Student: The target is a Fis family transcriptional regulator from a Bacteroidota bacterium: MMEVIALAGVVLSQASKLKENETVGKAVEGVIKWIGSALGKPSAREKLQQIEANQQVEDNVNSIKANLEFVLEDNQALQSQLAAKLEELQNLMQKEGIPMPSKTNTMNITGNENIGFQDINAQGNINITR

The starting binder is this nanobody: QVQLQESGGGLVQAGGSLRLSCAASGTSILFSTAGWYRQAPGKEREFVATIDFQDITKYADSVKGRFTISRDNAKNTVYLQMNSLKPEDTAVYYCAVRSVLRPEEVYWGQGTQVTVSS

Here is the predicted structure of the unmutated complex.
Amino acid sequence: MMEVIALAGVVLSQASKLKENETVGKAVEGVIKWIGSALGKPSAREKLQQIEANQQVEDNVNSIKANLEFVLEDNQALQSQLAAKLEELQNLMQKEGIPMPSKTNTMNITGNENIGFQDINAQGNINITR
Amino acid sequence: QVQLQESGGGLVQAGGSLRLSCAASGTSILFSTAGWYRQAPGKEREFVATIDFQDITKYADSVKGRFTISRDNAKNTVYLQMNSLKPEDTAVYYCAVRSVLRPEEVYWGQGTQVTVSS
């Protein structure tokens, strides 16, 4: 259950970028709509709209994750529904060749930039912990 | 039907390098934790490396600095780059995948032999 909510949080954090693809974007909208319905609060819907608008994404995603923890606790049916929505998204992302954006610099490195694509000093500090 | 197919094993001299691949079919690795495990003759299977859906990696102490786990989500494939190989790395290497969406289901490959000669 905790991993599914963590995964939903990553999807929400990347929602504006994932929606750049029309097909994947529809699946992302499906996840967002489901979350809004499951939480059932105008304030949750407002925060989801802000996430889609790339506004205060970190704070809003953290709030949504906390609400999901309370709503999904001891509710296997809702947990299964969220997993199903995320599975639909996963399958479409795979079909479209769209990677999940990474928290590490490794995904930025594979972006194939022709410039000095990362500062060694910045990456050296990141090597300390994960 | 989920299948994991390892490749890239073989015989290599100490100090050499190999890259193992694990191609998944029937499931996506995108929302999964993938890993490599190994079993030497007469020993229990031991952890080597994992990479989760956020690309966070973990390594056994015995391989840190020499091995690098990675994945290519577009190819649905997990890799293990093995450098500075030692005779002690000789083992059958197994790929494993576990989806965040179905965490009770762990899939294993059939293994690929890595033999490091002195």
């Amino acid at each position: 259950m905790m991993e599914v909510i963590a995964l939903a949080g990553v999807v929400l954090s990347q929602a504006s970028k994932l929606k750049e693809n029309e097909t994947v974007g529809k699946a992302v909208e499906g996840v967002i709509k489901w979350i809004g319905s499951a939480l059932g609060k105008p304030s949750a819907r407002e925060k989801l709209q802000q996430i889609e608008a790339n506004q205060q994404v970190e704070d809003n995603v953290n709030s949504i994750k906390a609400n999901l923890e309370f709503v999904l606790e001891d509710n296997q049916a809702l947990q299964s529904q969220l997993a199903a929505k995320l599975e639909e998204l996963q399958n479409l992302m795979q079909k479209e060749g769209i990677p999940m954006p990474s928290k590490t610099n490794t995904m930025n490195i594979t972006g194939n930039e022709n410039i000095g694509f990362q500062d060694i000093n910045a990456q050296g500090n990141i090597n300390i912990t994960r | 039907q989920v299948q994991l197919q390892e490749s890239g094993g073989g015989l290599v001299q100490a100090g050499g390098s190999l890259r193992l691949s694990c191609a998944a079919s029937g499931t996506s690795i995108l929302f999964s934790t993938a890993g490599w495990y190994r079993q030497a003759p007469g020993k229990e299977r031991e952890f080597v490396a994992t990479i989760d859906f956020q690309d966070i990696t973990k390594y056994a102490d015995s391989v840190k600095g020499r091995f690098t786990i990675s994945r290519d989500n577009a190819k649905n494939t997990v890799y293990l780059q093995m450098n500075s190989l030692k005779p002690e790395d000789t083992a059958v290497y197994y790929c494993a995948v576990r989806s965040v969406l179905r965490p009770e289901e762990v899939y294993w490959g059939q293994g690929t032999q890595v033999t490091v000669s002195s």

How does it sit?

Tutor: All structures and outcomes here are computed predictions, not laboratory measurements. Numbering is sequential along each chain, with no antibody scheme.

The nanobody lies against the target's helices. In CDR1, Phe31 nestles among target Leu7, Leu86, Leu89, Gln90, Met93 and Met100. In CDR2, Phe53 meets target Ala6, Leu7 and Val10. In CDR3, Arg98 and Arg102 form salt bridges with target Glu3 and Glu87, respectively.

Student: The first trial makes I29A and F31V. Ile29 grazes target Gln94, while Phe31 occupies that largely hydrophobic patch. What happens?

Tutor: The variant ranks far worse, and the model cannot place it reliably. Valine probably leaves the patch underfilled, though either mutation could contribute.

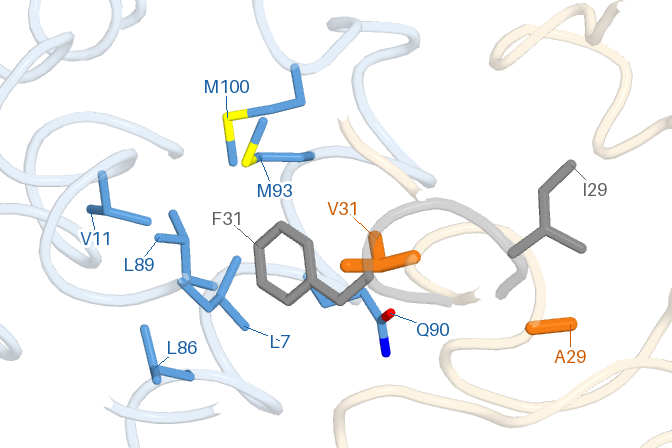
I29A and F31V near target Leu7, Leu86 and Met93, with old side chains gray, new ones orange and target residues blue. Only one of the repeated predictions is pictured each time, with dashes for its possible hydrogen bonds; the text counts only contacts that most of the models share.

Student: What about Q54Y with V100F? Gln54 in CDR2 touches target Val10, and Val100 in CDR3 touches target Glu3, Val4 and Leu7.

Tutor: By the model, this is much less likely to bind. No dependable pose emerges. Two large rings may crowd the helix.

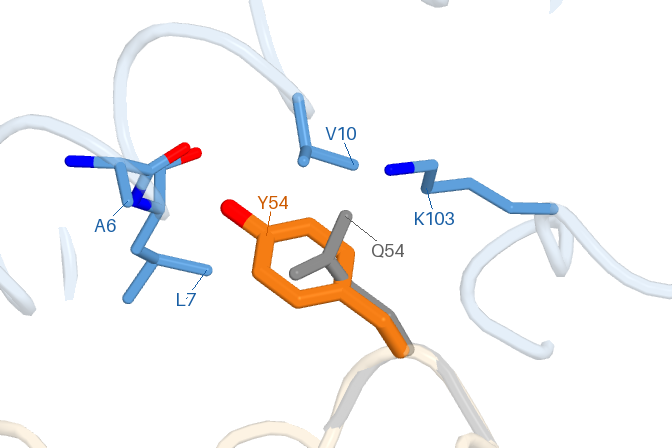
Q54Y beside target Ala6, Leu7, Val10 and Lys103.

Student: And S28N with L30I in CDR1? Ser28 touches target Gln90 and hydrogen-bonds to Gln94. Leu30 lies against target Gln90, Met93, Pro99 and Met100.

Tutor: The pair ranks far worse, with no trustworthy placement. These modest changes suggest that side-chain shape matters along this loop.

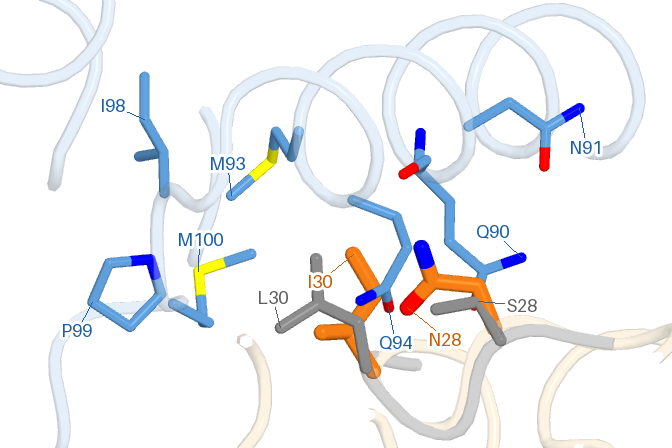
S28N and L30I near target Gln90, Met93, Gln94 and Met100.

Student: Does S28T alone, at that same contact with target Gln90 and Gln94, change anything?

Tutor: It ranks worse. Threonine keeps both contacts and the hydrogen bond, but the pose moves. Binder Thr33, Tyr37 and Thr50 reach target Phe117, while binder Phe31 loses target Leu86. The added methyl may disturb how CDR1 sits.

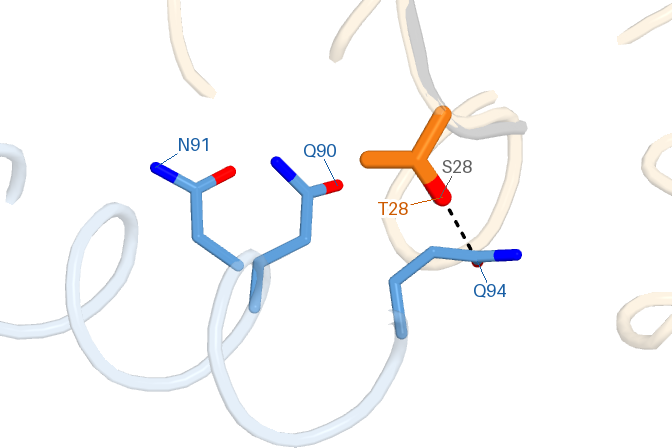
S28T with target Gln90, Asn91 and Gln94.

Student: Next come F31Y, in the hydrophobic patch, and L101P. Leu101 in CDR3 rests on target Ala83, Leu86 and Glu87.

Tutor: Binding becomes much less likely in the model, which finds no convincing pose. Tyrosine may bury a hydroxyl among nonpolar groups, and proline may distort CDR3.

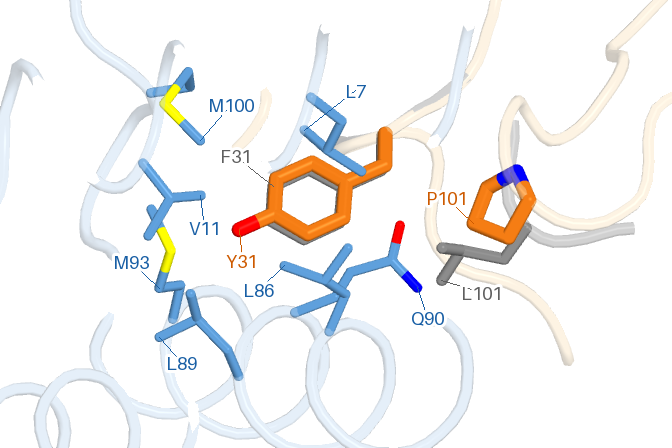
F31Y and L101P with target Leu7, Leu86, Leu89 and Met93.

Student: Suppose F31Y comes with R98L, replacing the arginine paired with target Glu3?

Tutor: That also ranks far worse and cannot be placed reliably. Leucine cannot form the salt bridge, but its effect is inseparable from tyrosine's here.

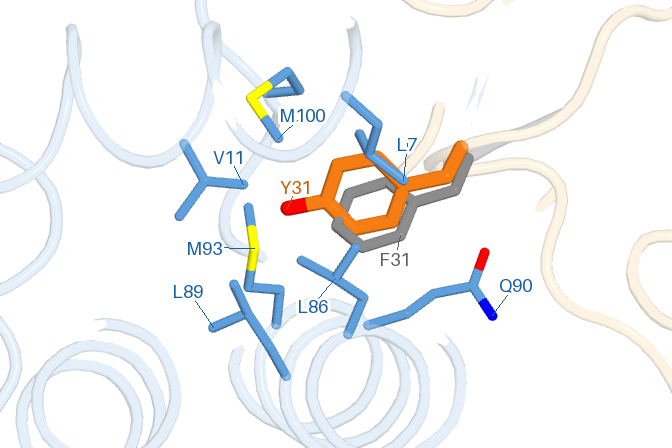
F31Y among target Leu7, Leu86, Met93 and Met100.

Student: What does F31M do by itself in that patch?

Tutor: It ranks far worse, leaving the pose uncertain. Since methionine is also hydrophobic, the patch probably favors the flat, rigid ring of phenylalanine.

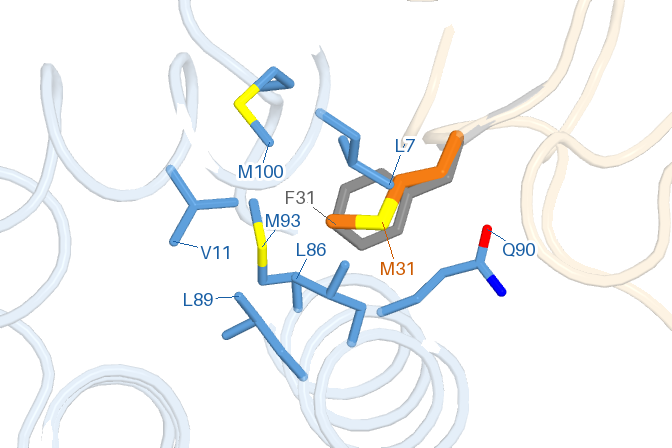
F31M among target Leu7, Leu89, Met93 and Met100.

Student: And F31M with S28F, replacing the serine that bonds to target Gln94?

Tutor: Again the ranking is far worse, without a credible pose. F31M alone could account for that, so we learn little about S28F. The start remains the working design.

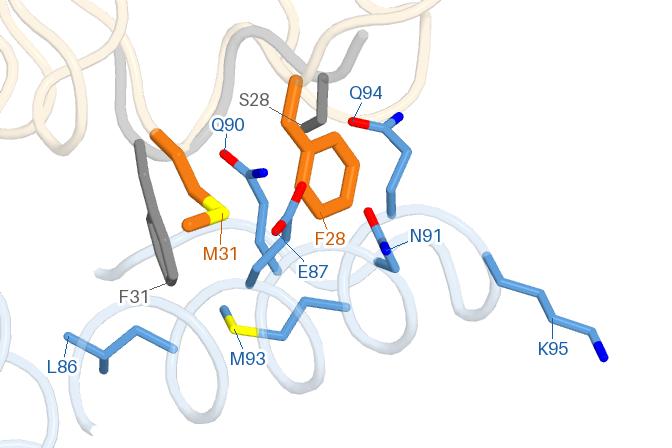
S28F and F31M near target Gln90, Met93 and Gln94.

Student: T50V and D55M change CDR2 residues that have no consistent target contact. How do they fare?

Tutor: This variant is more likely to bind, by the model, and becomes the working design. In a shifted pose, Val50 brushes target Phe117 and Met55 rests on target Ser102. Binder Gln54 forms a backbone-to-backbone hydrogen bond with target Lys103, which binder Ile56 also touches, and binder Trp108 reaches target Ile120. A less polar CDR2 may settle more easily against these target loops, though neither mutation is tested alone.

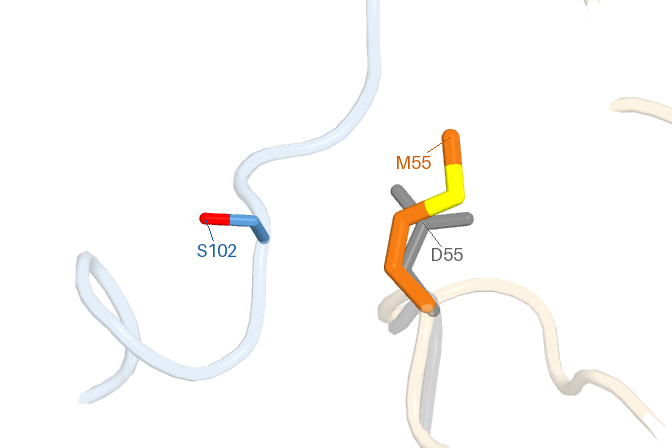
D55M beside target Ser102.

Student: On that background, what about F31V with T33Y in CDR1? Phe31 still fills its patch, and Thr33 has no regular partner.

Tutor: They rank far worse, and no reliable pose appears. This fits the earlier losses of Phe31, leaving the effect of Tyr33 unknown.

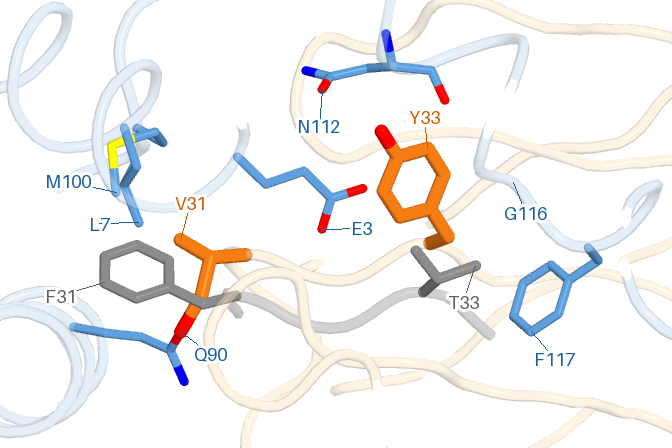
F31V and T33Y with target Glu3, Leu7, Met100 and Phe117.

Student: Then S28G and E105K? Ser28 meets target Gln90 and Gln94, while Glu105 in CDR3 has no lasting contact.

Tutor: The model makes this much less likely to bind. Gly28 has a backbone hydrogen bond to target Gln94 but lacks serine's packing, and Lys105 finds no partner. Binder Trp108 gains target Gly124, yet the recent CDR2 contacts with target Ser102 and Lys103 disappear. Glycine may loosen CDR1, or the charge reversal may matter.

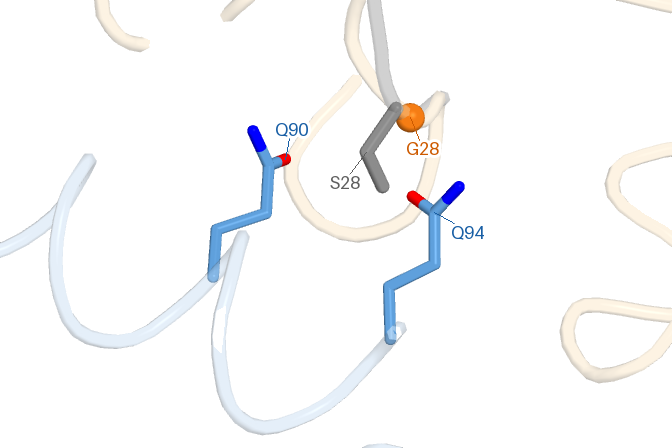
S28G beside target Gln90 and Gln94.

Student: What if R102H replaces the arginine bridging to target Glu87?

Tutor: The ranking is essentially unchanged, so the working design keeps arginine. Histidine hydrogen-bonds to the same glutamate, suggesting that a salt bridge is optional there.

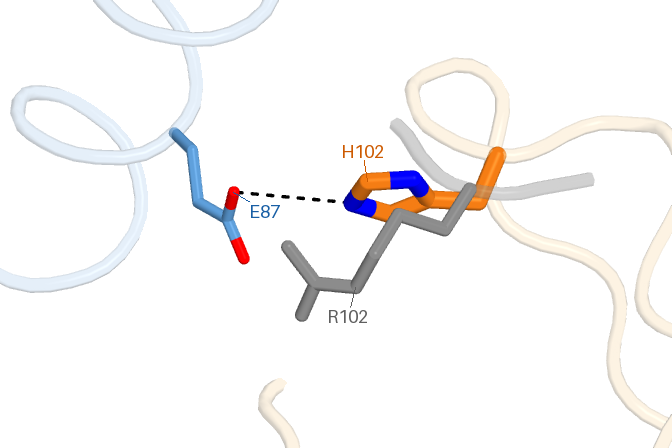
R102H beside target Glu87.

Student: How about T33P with I56V? Thr33 lacks a steady contact, and Ile56 in CDR2 leans on target Lys103.

Tutor: These rank far worse, with the placement unresolved. Proline may strain the backbone, while valine offers less packing surface.

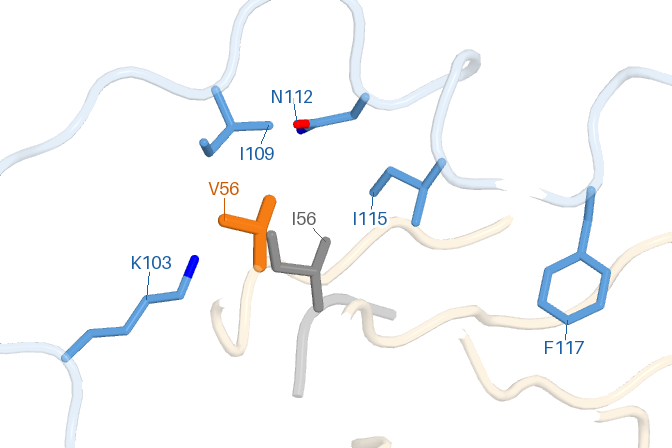
I56V with target Lys103, Ile109, Ile115 and Phe117.

Student: And R102Y, again at the salt bridge to target Glu87?

Tutor: It ranks better and is carried forward. Tyrosine both hydrogen-bonds to that glutamate and packs against it, which may explain its advantage over arginine and histidine. The pose also adjusts: binder Arg98 gains a hydrogen bond to the backbone of target Gly116, while binder Trp108 leaves target Ile120.

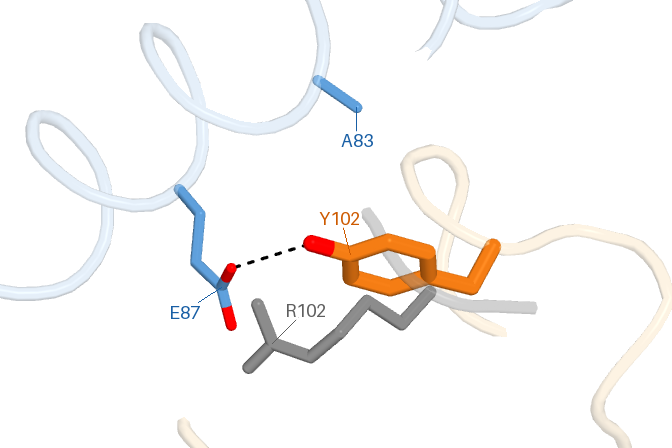
R102Y beside target Ala83 and Glu87.

Student: Another trial combines Q54D and R98M. Gln54 packs against target Lys103 and bonds to its backbone. Arg98 bonds to target Glu3 and Gly116 and touches target Phe117 and Ile120.

Tutor: Predicted binding is much less likely. Asp54 makes a salt bridge with target Lys103, but Met98 holds no steady contact. As the pose shifts, binder Phe53 loses target Met100 and binder Ile56 loses target Lys103. Losing arginine's network plausibly outweighs the new bridge, though the trial does not isolate it.

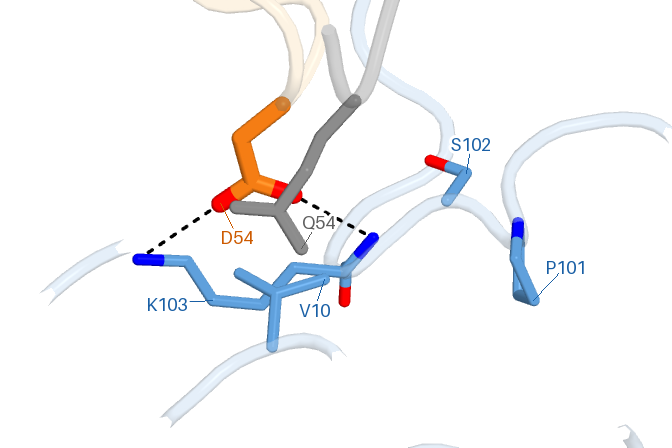
Q54D near target Val10, Pro101, Ser102 and Lys103.

Student: What of T33N and A34L in CDR1? Thr33 now rests on target Phe117, which Ala34 only skims.

Tutor: Together they rank better and join the working design. Asn33 hydrogen-bonds to target Glu3 and the backbone of target Ile115, also packing against that isoleucine. Leu34 still only skims target Phe117. Binder Arg98 gains a salt bridge with target Asp119, and binder Phe53 touches target Glu3, although binder Asp52 now sits near that like charge. Asparagine's amide may help by linking the target's helix and loop, but leucine could contribute too.

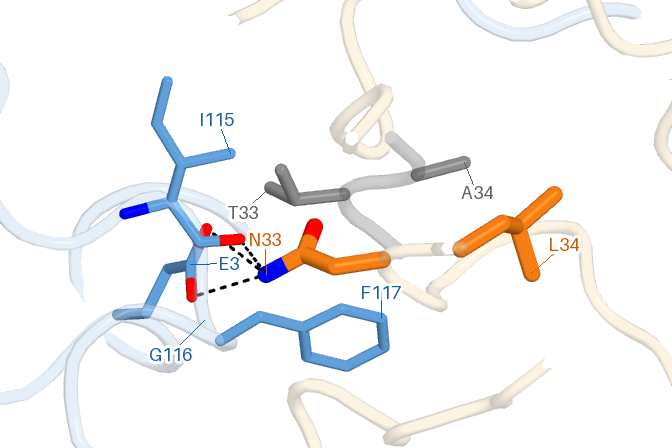
T33N and A34L with target Glu3, Ile115, Gly116 and Phe117.

Student: And D52Y with Y102N? Asp52 in CDR2 lies near target Glu3 and touches target Ile115. Tyr102 lies on target Ala83 and Glu87, hydrogen-bonding to the latter.

Tutor: The result ranks far worse, with no dependable pose. Any relief of charge repulsion may be outweighed by crowding at binder position 52 or by losing the ring at 102.

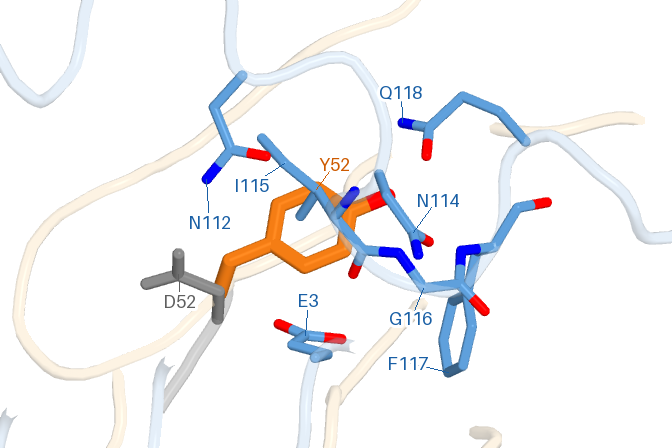
D52Y near target Glu3, Asn112, Ile115 and Phe117.

Student: Which design comes out best overall?

Tutor: The one carrying T33N, A34L, T50V, D55M and R102Y. It ranks far better than the start and has a confidently predicted interface: QVQLQESGGGLVQAGGSLRLSCAASGTSILFSNLGWYRQAPGKEREFVAVIDFQMITKYADSVKGRFTISRDNAKNTVYLQMNSLKPEDTAVYYCAVRSVLYPEEVYWGQGTQVTVSS

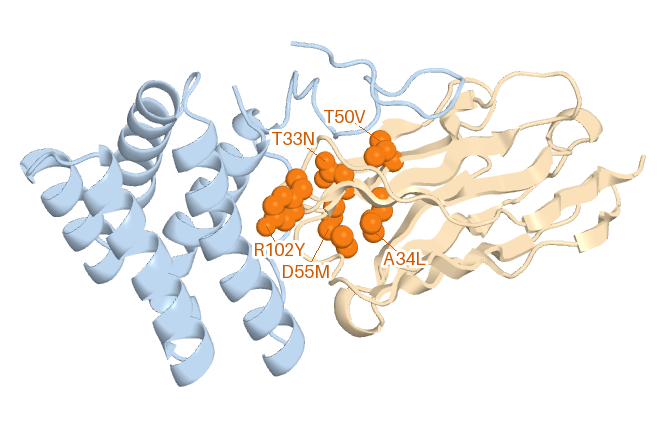
The final complex, with the target pale blue, the binder pale orange and side chains that differ from the start as orange spheres.

Student: So what does this target want from a binder?

Tutor: The predictions favor hydrophobic packing on its helices, combined with contacts along its loops. On the binder, the clearest preferences are phenylalanine at 31 for the hydrophobic patch, serine over threonine at 28, and tyrosine at 102 for both packing and hydrogen bonding. Binder Leu30, Phe53, Val100 and Leu101 supply further nonpolar surface.

Toward the loops, the favored binder has an amide at 33 and arginine at 98 for polar bonds, Val50 against target Ile115 and Phe117, and Met55 against target Ser102. Its Gln54 and Ile56 meet target Lys103, and its framework residues Tyr37, Arg45 and Trp108 bond to the target's backbone. Support for these comes from paired mutations or modelled contacts, so it is less certain.

The predictions argue against replacing Phe31 or Ser28. More tentatively, they discourage removing Arg98, putting proline at 33 or 101, and adding bulky rings at 52, 54 or 100.